# Substitutions in a minibinder against a Chloroflexota protein

The target is a DNA primase/nucleoside triphosphatase C-terminal domain-containing protein from Chloroflexota.

Target sequence: MSTIEERRFSHALTRFLEQECVRGAQYSIADEQLFLRFRAFWKQASEGCEHPALLGQFRVGLAQRGFQAVPDGKKPLWIGLTLRGQKHKSQREKKSSSHIQQA

Starting binder sequence: MKKEAEEFLKKNFPELYRFVMEYIKKYPKEAEKLLKFLIKKLGKAADSDEGFLVLMAVQSVINKGLKELLSN

The predicted pose of the binder on its target:
Amino acid sequence: MSTIEERRFSHALTRFLEQECVRGAQYSIADEQLFLRFRAFWKQASEGCEHPALLGQFRVGLAQRGFQAVPDGKKPLWIGLTLRGQKHKSQREKKSSSHIQQA
Amino acid sequence: MKKEAEEFLKKNFPELYRFVMEYIKKYPKEAEKLLKFLIKKLGKAADSDEGFLVLMAVQSVINKGLKELLSN
């Protein structure tokens, strides 16, 4: 893994945490859910990147930043962090394209 | 949080737990460096859920153990 790739990954992860996540002791999120969101973010943020984000790199990156995961059954659960509520609440495109009955 | 990780490691990997606790007692100044090294080394195996959870449990135990030793 090259230094350039490490910097791109680290930068994207930092931005992901700033833009798509919220921290708080009350929060938790399944590892799979968080990683799927990051993978989508990575694809958009790194335009033209040929390689998808790797799960191991993602997990290591979060662990190095001090985030903790605990078992939830056999699956990892990140604690102290979750996704922000919404990127777009009114994602009812089919409904909003014909009727904009917003109250 | 530390209790869940500690119990996981004690139940499922008792010899590793014991090794980590003994290491922290014997080499407290080196334990933080060991943790950073292990995260980097074991991160190659972090694709597996079990391997990653073991790594996270070790991290939690080391961090908690260091706090307790430093506070006496």

However plausible they look, all structures and binding effects here are computed predictions, not measurements.

## 1. Binder positions 48 and 49

Relative to the starting design, our first reference, S to D at position 48 with D to Q at position 49 is predicted to disfavor complex formation. In the reference, the backbone of loop residue S48 hydrogen-bonds to target R59, while D49 on helix 4 forms salt bridges with target R59 and K75. The mutant cannot be placed reliably. Perhaps a negative charge moved back by one residue no longer serves these partners.

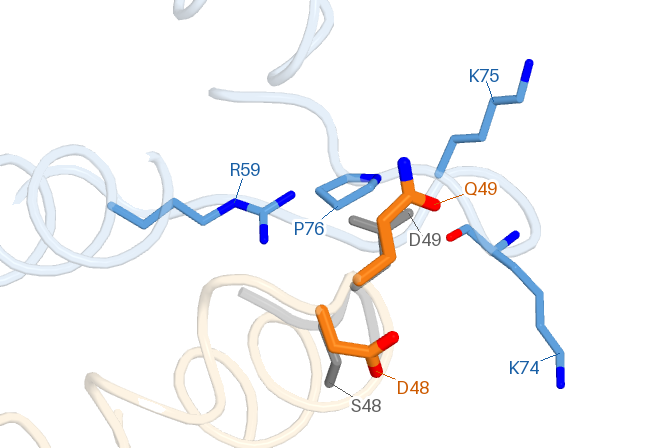
S to D at 48 and D to Q at 49 near target R59 and K75, with old side chains gray, new ones orange and target residues blue. Dashes in these pictures mark polar contacts in a single prediction; some don't hold up in repeat predictions, and the text doesn't count them.

## 2. Binder positions 52 and 53

F to R at position 52 with L to V at position 53 greatly weakens predicted binding. On helix 4, F52 rests against target R59, A69, P76 and W78, and L53 against target V70, P71 and P76. No dependable pose emerges, but arginine would bring positive charge into a largely nonpolar pocket beside target R59, and valine has less reach than leucine.

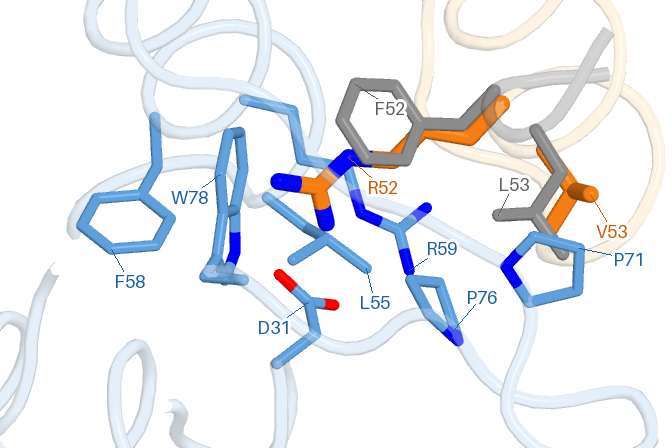
F to R at 52 and L to V at 53, overlaid on the reference pose near target R59, P71, P76 and W78.

## 3. Binder positions 39 and 43

With the reference as baseline, I to L at position 39 with G to I at position 43 raises predicted affinity. Both sit on helix 3, facing a target helix. L39 keeps the contact with target Q64 and adds A63. Where glycine only grazes the surface, I43 lies against target G56, Q57 and V60. Either substitution could help by burying more nonpolar surface. This mutant becomes the reference.

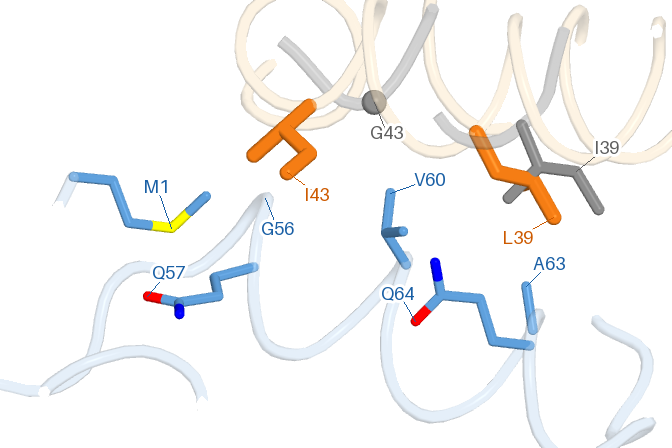
I to L at 39 and G to I at 43 beside target G56, Q57, V60, A63 and Q64.

## 4. Binder positions 50 and 55

For E to D at position 50 with L to I at position 55, the prediction is a much looser binder. Position 50 has no lasting target contact in either form. Position 55 loses a faint touch on target V60, and binder L39 leaves target Q64. These small changes hardly explain the drop, though both new residues are weaker helix formers and might unsettle helix 4.

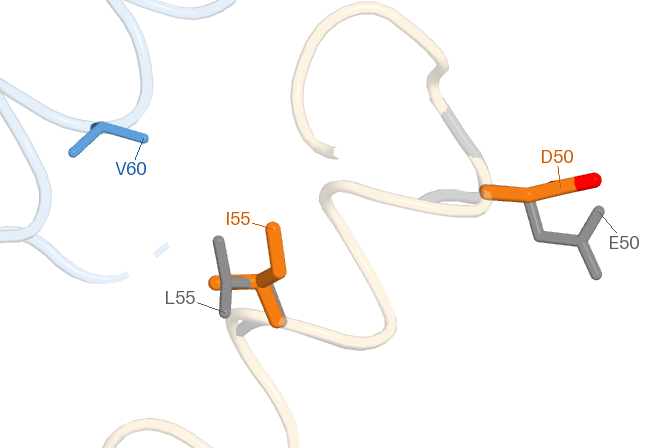
E to D at 50 and L to I at 55, with target V60.

## 5. Binder positions 55 and 59

With L to Q at position 55 and Q to L at position 59, the modelled association deteriorates. These helix 4 positions lose their light contacts, 55 with target V60 and 59 with target A63 and F67. Binder F8 and M56 gain packing on target P71 and Q68, respectively. However, binder I43 leaves target G56 and Q57, and binder D47 loses its backbone hydrogen bond to target R59, suggesting an unfavorable shift across the interface.

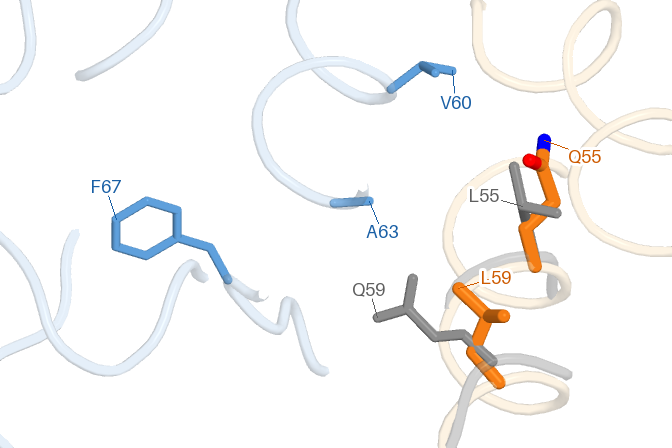
L to Q at 55 and Q to L at 59 near target V60, A63 and F67.

## 6. Binder positions 39, 52 and 53

Relative to the reference, L to Y at position 39, F to E at position 52 and L to I at position 53 are predicted to strongly disfavor complex formation. All three replace nonpolar residues that pack against the target, and the mutant's placement is uncertain. Burying glutamate in the pocket that holds F52 is a likely cost, although the other substitutions may contribute.

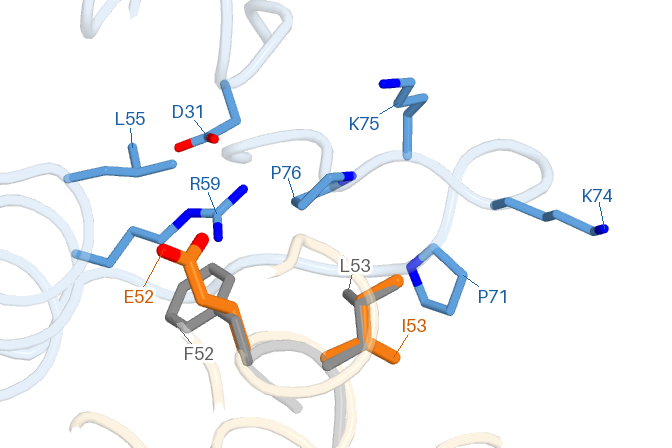
F to E at 52 and L to I at 53, overlaid on the reference pose near target R59, P71 and P76.

## 7. Binder positions 1 and 48

M to T at position 1 with S to W at position 48 sharply weakens computed binding. Binder M1 has no persistent contact in this reference, whereas the S48 backbone bonds to target R59. Bulky tryptophan may distort that short loop, but there is no trustworthy pose to confirm it.

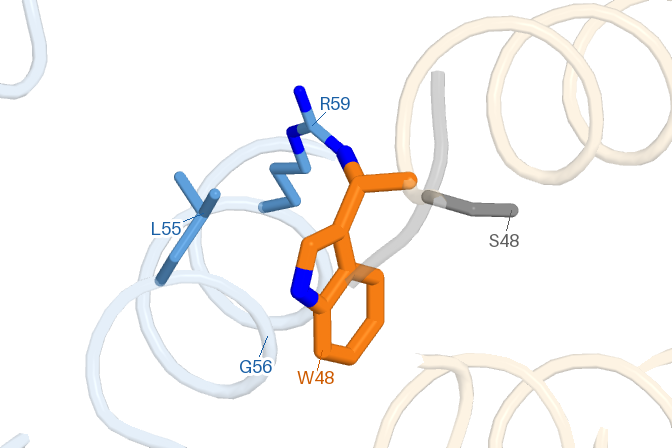
S to W at 48 near target L55, G56 and R59.

## 8. Binder positions 1 and 52

Against the reference, M to H at position 1 with F to Y at position 52 greatly lowers predicted affinity. Yet H1 gains a contact with target V70, and Y52 keeps the ring's packing partners while adding a hydrogen bond to the target R59 backbone. The contacts do not explain the loss. One possibility is that stripping water from the hydroxyl costs more than the new bond repays.

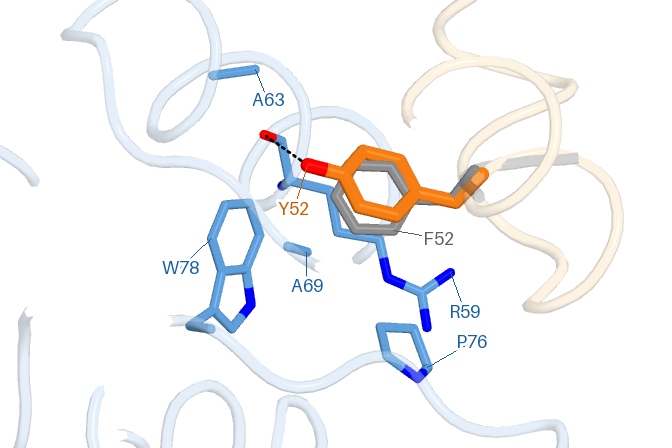
F to Y at 52 among target R59, A63, A69, P76 and W78.

## 9. Binder positions 52, 53 and 56

For F to W at position 52, L to I at position 53 and M to V at position 56, a far looser binder is expected. This rebuilds the nonpolar face of helix 4, including the methionine that lies on target A63 and A69. The mutant finds no convincing pose. A larger ring alongside two beta-branched residues may simply have the wrong shape, despite being hydrophobic.

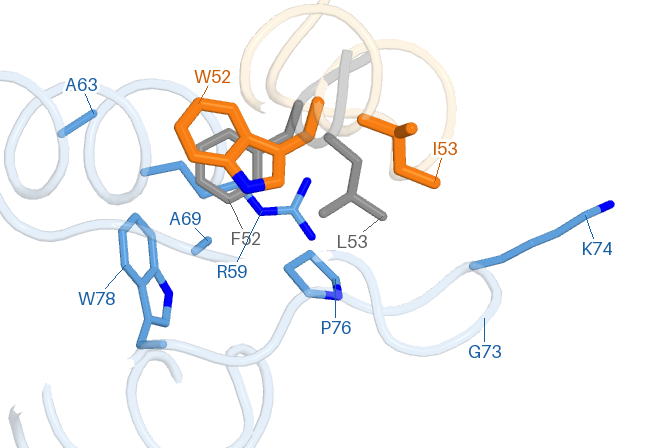
F to W at 52 and L to I at 53 near target R59, A69, P76 and W78.

## 10. Binder positions 52, 53 and 55

With F to S at position 52, L to M at position 53 and L to I at position 55, predicted association deteriorates severely. The new contacts cannot be assigned with confidence. Serine would leave most of the space beside target P76 and W78 empty, and a flexible methionine next door may be unable to compensate.

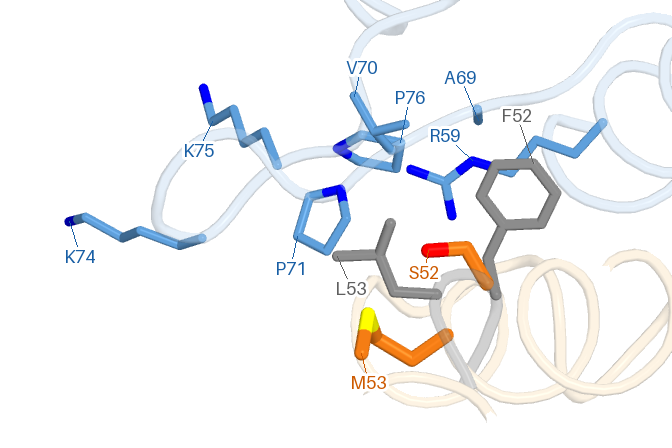
F to S at 52 and L to M at 53 near target R59, A69, P71 and P76.

## 11. Binder positions 46 and 49

Compared with the reference, A to Y at position 46 with D to P at position 49 is predicted to heavily disfavor the complex. A46, on helix 3, sits against target G56 and bonds through its backbone to target R59. Tyrosine may crowd this close approach, while proline cannot make the salt bridges of D49. The mutant's pose remains unresolved.

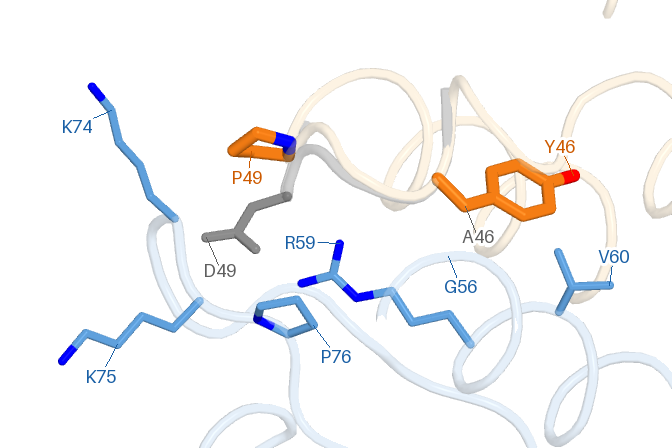
A to Y at 46 and D to P at 49 near target G56, R59, K75 and P76.

## 12. Binder positions 43 and 52

I to R at position 43 with F to K at position 52 greatly weakens modelled binding, leaving no reliable arrangement. In the reference, I43 covers target V60 and F52 packs beside target R59. Making both positively charged probably sacrifices nonpolar packing and adds repulsion from that arginine.

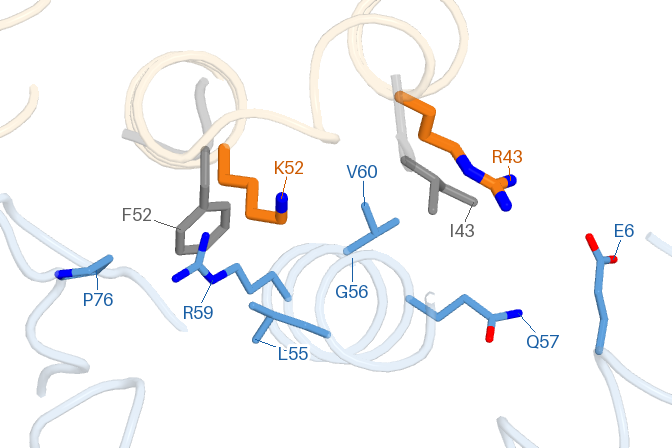
I to R at 43 and F to K at 52 near target G56, Q57, R59, V60 and P76.

## 13. Binder positions 47, 49 and 52

With the reference as baseline, D to S at positions 47 and 49 plus F to I at position 52 steeply lowers predicted affinity. D47, at the end of helix 3, hydrogen-bonds to the target G56 backbone. The mutant gives up that aspartate, the charge of D49 and the ring of F52 together. Without a credible pose, their effects are especially hard to separate.

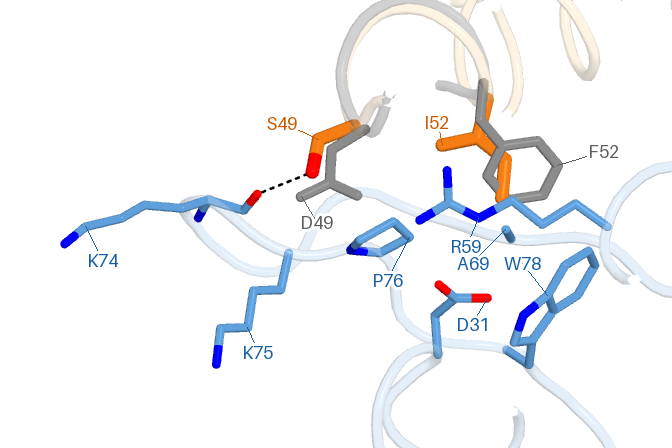
D to S at 49 and F to I at 52 near target R59, K75, P76 and W78.

## 14. Binder positions 49 and 59

For D to N at position 49 with Q to M at position 59, the prediction is a looser binder. N49 still rests on target P76 and avoids the like-charge encounter with target D31, but trades the salt bridges for a hydrogen bond to target R59. M59 packs against target A63, while binder I43 loses target Q57. The charge at 49 may be worth keeping, though this mutant does not isolate it.

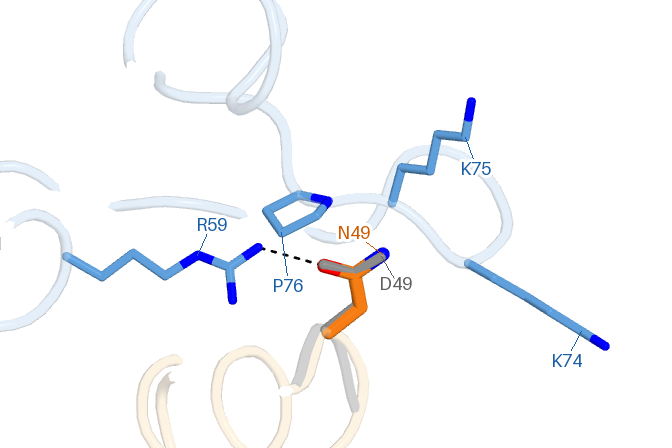
D to N at 49 beside target R59, K74, K75 and P76.

## 15. Binder positions 39, 43 and 48

With L to F at position 39, I to F at position 43 and S to R at position 48, computed association worsens. Target V60 gains contact with binder position 39 but loses it with 43, so the larger rings reach no additional packing partners. R48 only brushes target R59, and the lost backbone hydrogen bond there may account for part of the decline.

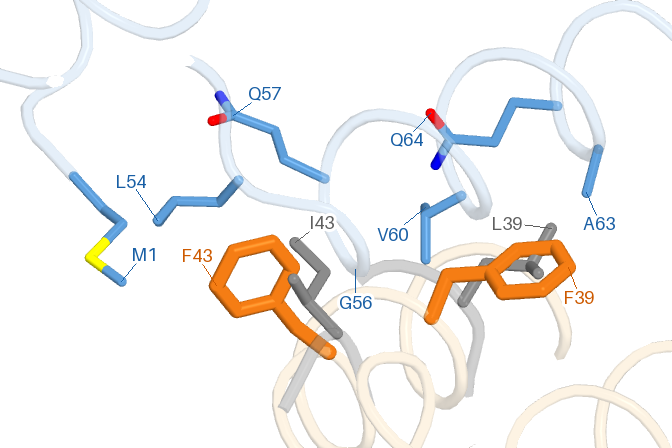
L to F at 39 and I to F at 43 along target G56, Q57, V60, A63 and Q64.

## 16. Binder positions 52 and 53

Relative to the reference, F to E at position 52 with L to S at position 53 is expected to strongly disfavor complex formation. No well-defined pose results. A charged residue and a small polar one presumably make poor replacements for the hydrophobic pair covering target P71, P76 and W78.

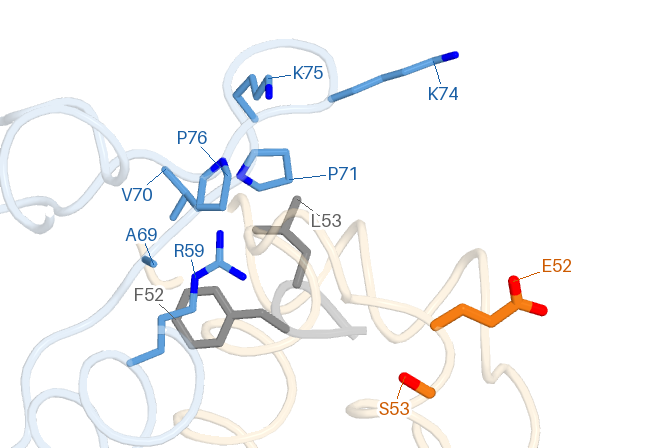
F to E at 52 and L to S at 53, overlaid on the reference pose near target R59, A69, P71 and P76.

## 17. Binder positions 24, 55 and 71

I to V at position 24, L to I at position 55 and S to A at position 71 together strengthen predicted binding. None of the new residues, V24 on helix 2 or I55 and A71 on helix 4, touches the target consistently. Elsewhere, binder M1 gains packing on target I79, binder F8 on target P71, and the binder M56 backbone bonds to target Q68.

The effect may be indirect, through how the helices settle. Since I55 also occurs in mutants 4 and 10, it is unlikely to explain their losses alone. This mutant becomes the reference.

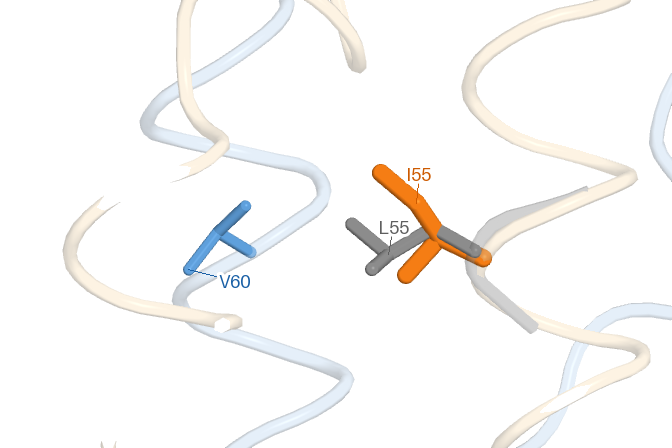
L to I at 55 near target V60.

## 18. Binder positions 4 and 59

Against the new reference, E to P at position 4 with Q to N at position 59 lowers predicted affinity. In this reference, binder Q59 hydrogen-bonds to target Q68 and the target F67 backbone; the shorter asparagine does neither. On helix 1, position 4 moves from target P71 to V70. Binder M1 also loses target I79, and binder M56 loses its bond to target Q68 and packing on A69. Reduced reach and distortion by proline are both plausible causes.

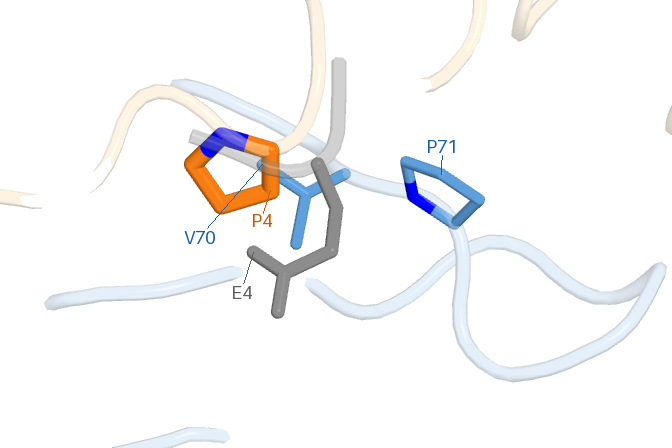
E to P at 4 beside target V70 and P71.

## 19. Binder positions 1 and 42

For M to S at position 1 with L to A at position 42, the prediction is a tighter binder. Methionine's packing on target I79 gives way to glancing contacts with target V70 and I79. A42 on helix 3 just skims target V60, where leucine makes no steady contact. These contacts do not explain the gain, though smaller side chains might let the binder seat more easily. Both substitutions are kept.

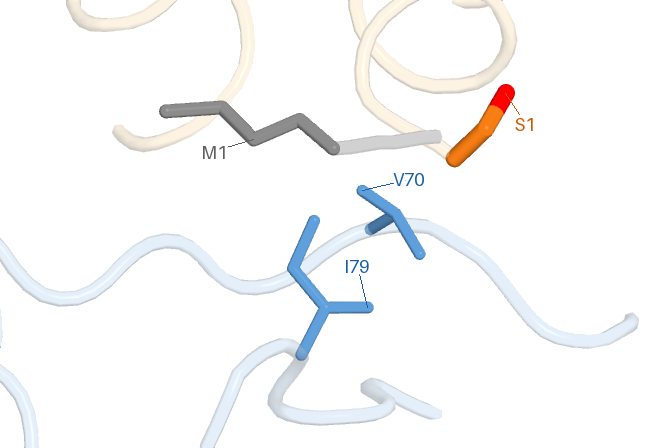
M to S at 1 near target V70 and I79, with the old binder overlaid on the new pose.

## The best design and what the target wants

Mutant 19, which also carries the substitutions of mutants 3 and 17, is the best overall. It has a confidently modelled interface and is predicted to bind far better than the starting design.

Final binder sequence: SKKEAEEFLKKNFPELYRFVMEYVKKYPKEAEKLLKFLLKKAIKAADSDEGFLVIMAVQSVINKGLKELLAN

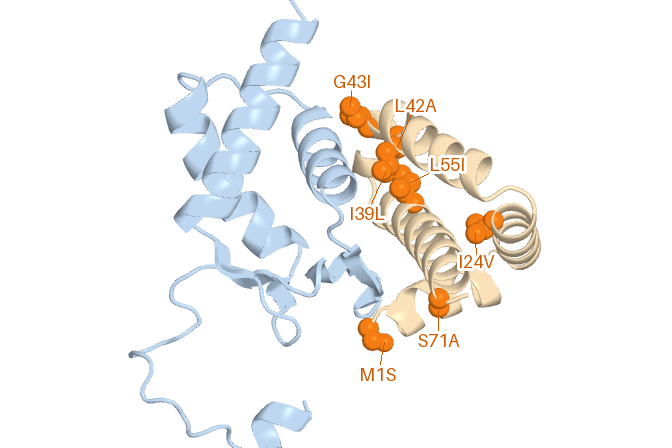
The final complex, with the target pale blue, the binder pale orange and side chains that differ from the start as orange spheres.

The predictions favor a closely fitted nonpolar face on binder helix 4: F52 against target R59, A69, P76 and W78, supported by L53 and M56. Every mutant replacing F52 fares far worse, even with another aromatic residue, although each carries other substitutions too. On helix 3, they favor aliphatic L39 and I43 along the target helix from G56 to Q64. On helix 1, E4 and F8 rest on target P71.

They also favor a polar network around target R59, formed by the backbones of binder A46, D47 and S48 and the negative charge of D49, which also reaches target K75. Glutamine at binder position 59 appears to have the length and polarity to bond to target Q68 and the F67 backbone.

The predictions argue against charged or polar residues in the central nonpolar patches, bulky side chains at binder positions 46 and 48, and loss of the charge at 49. Conservative or smaller residues outside the main contacts can help, but not dependably, and an added contact does not by itself mean better predicted binding.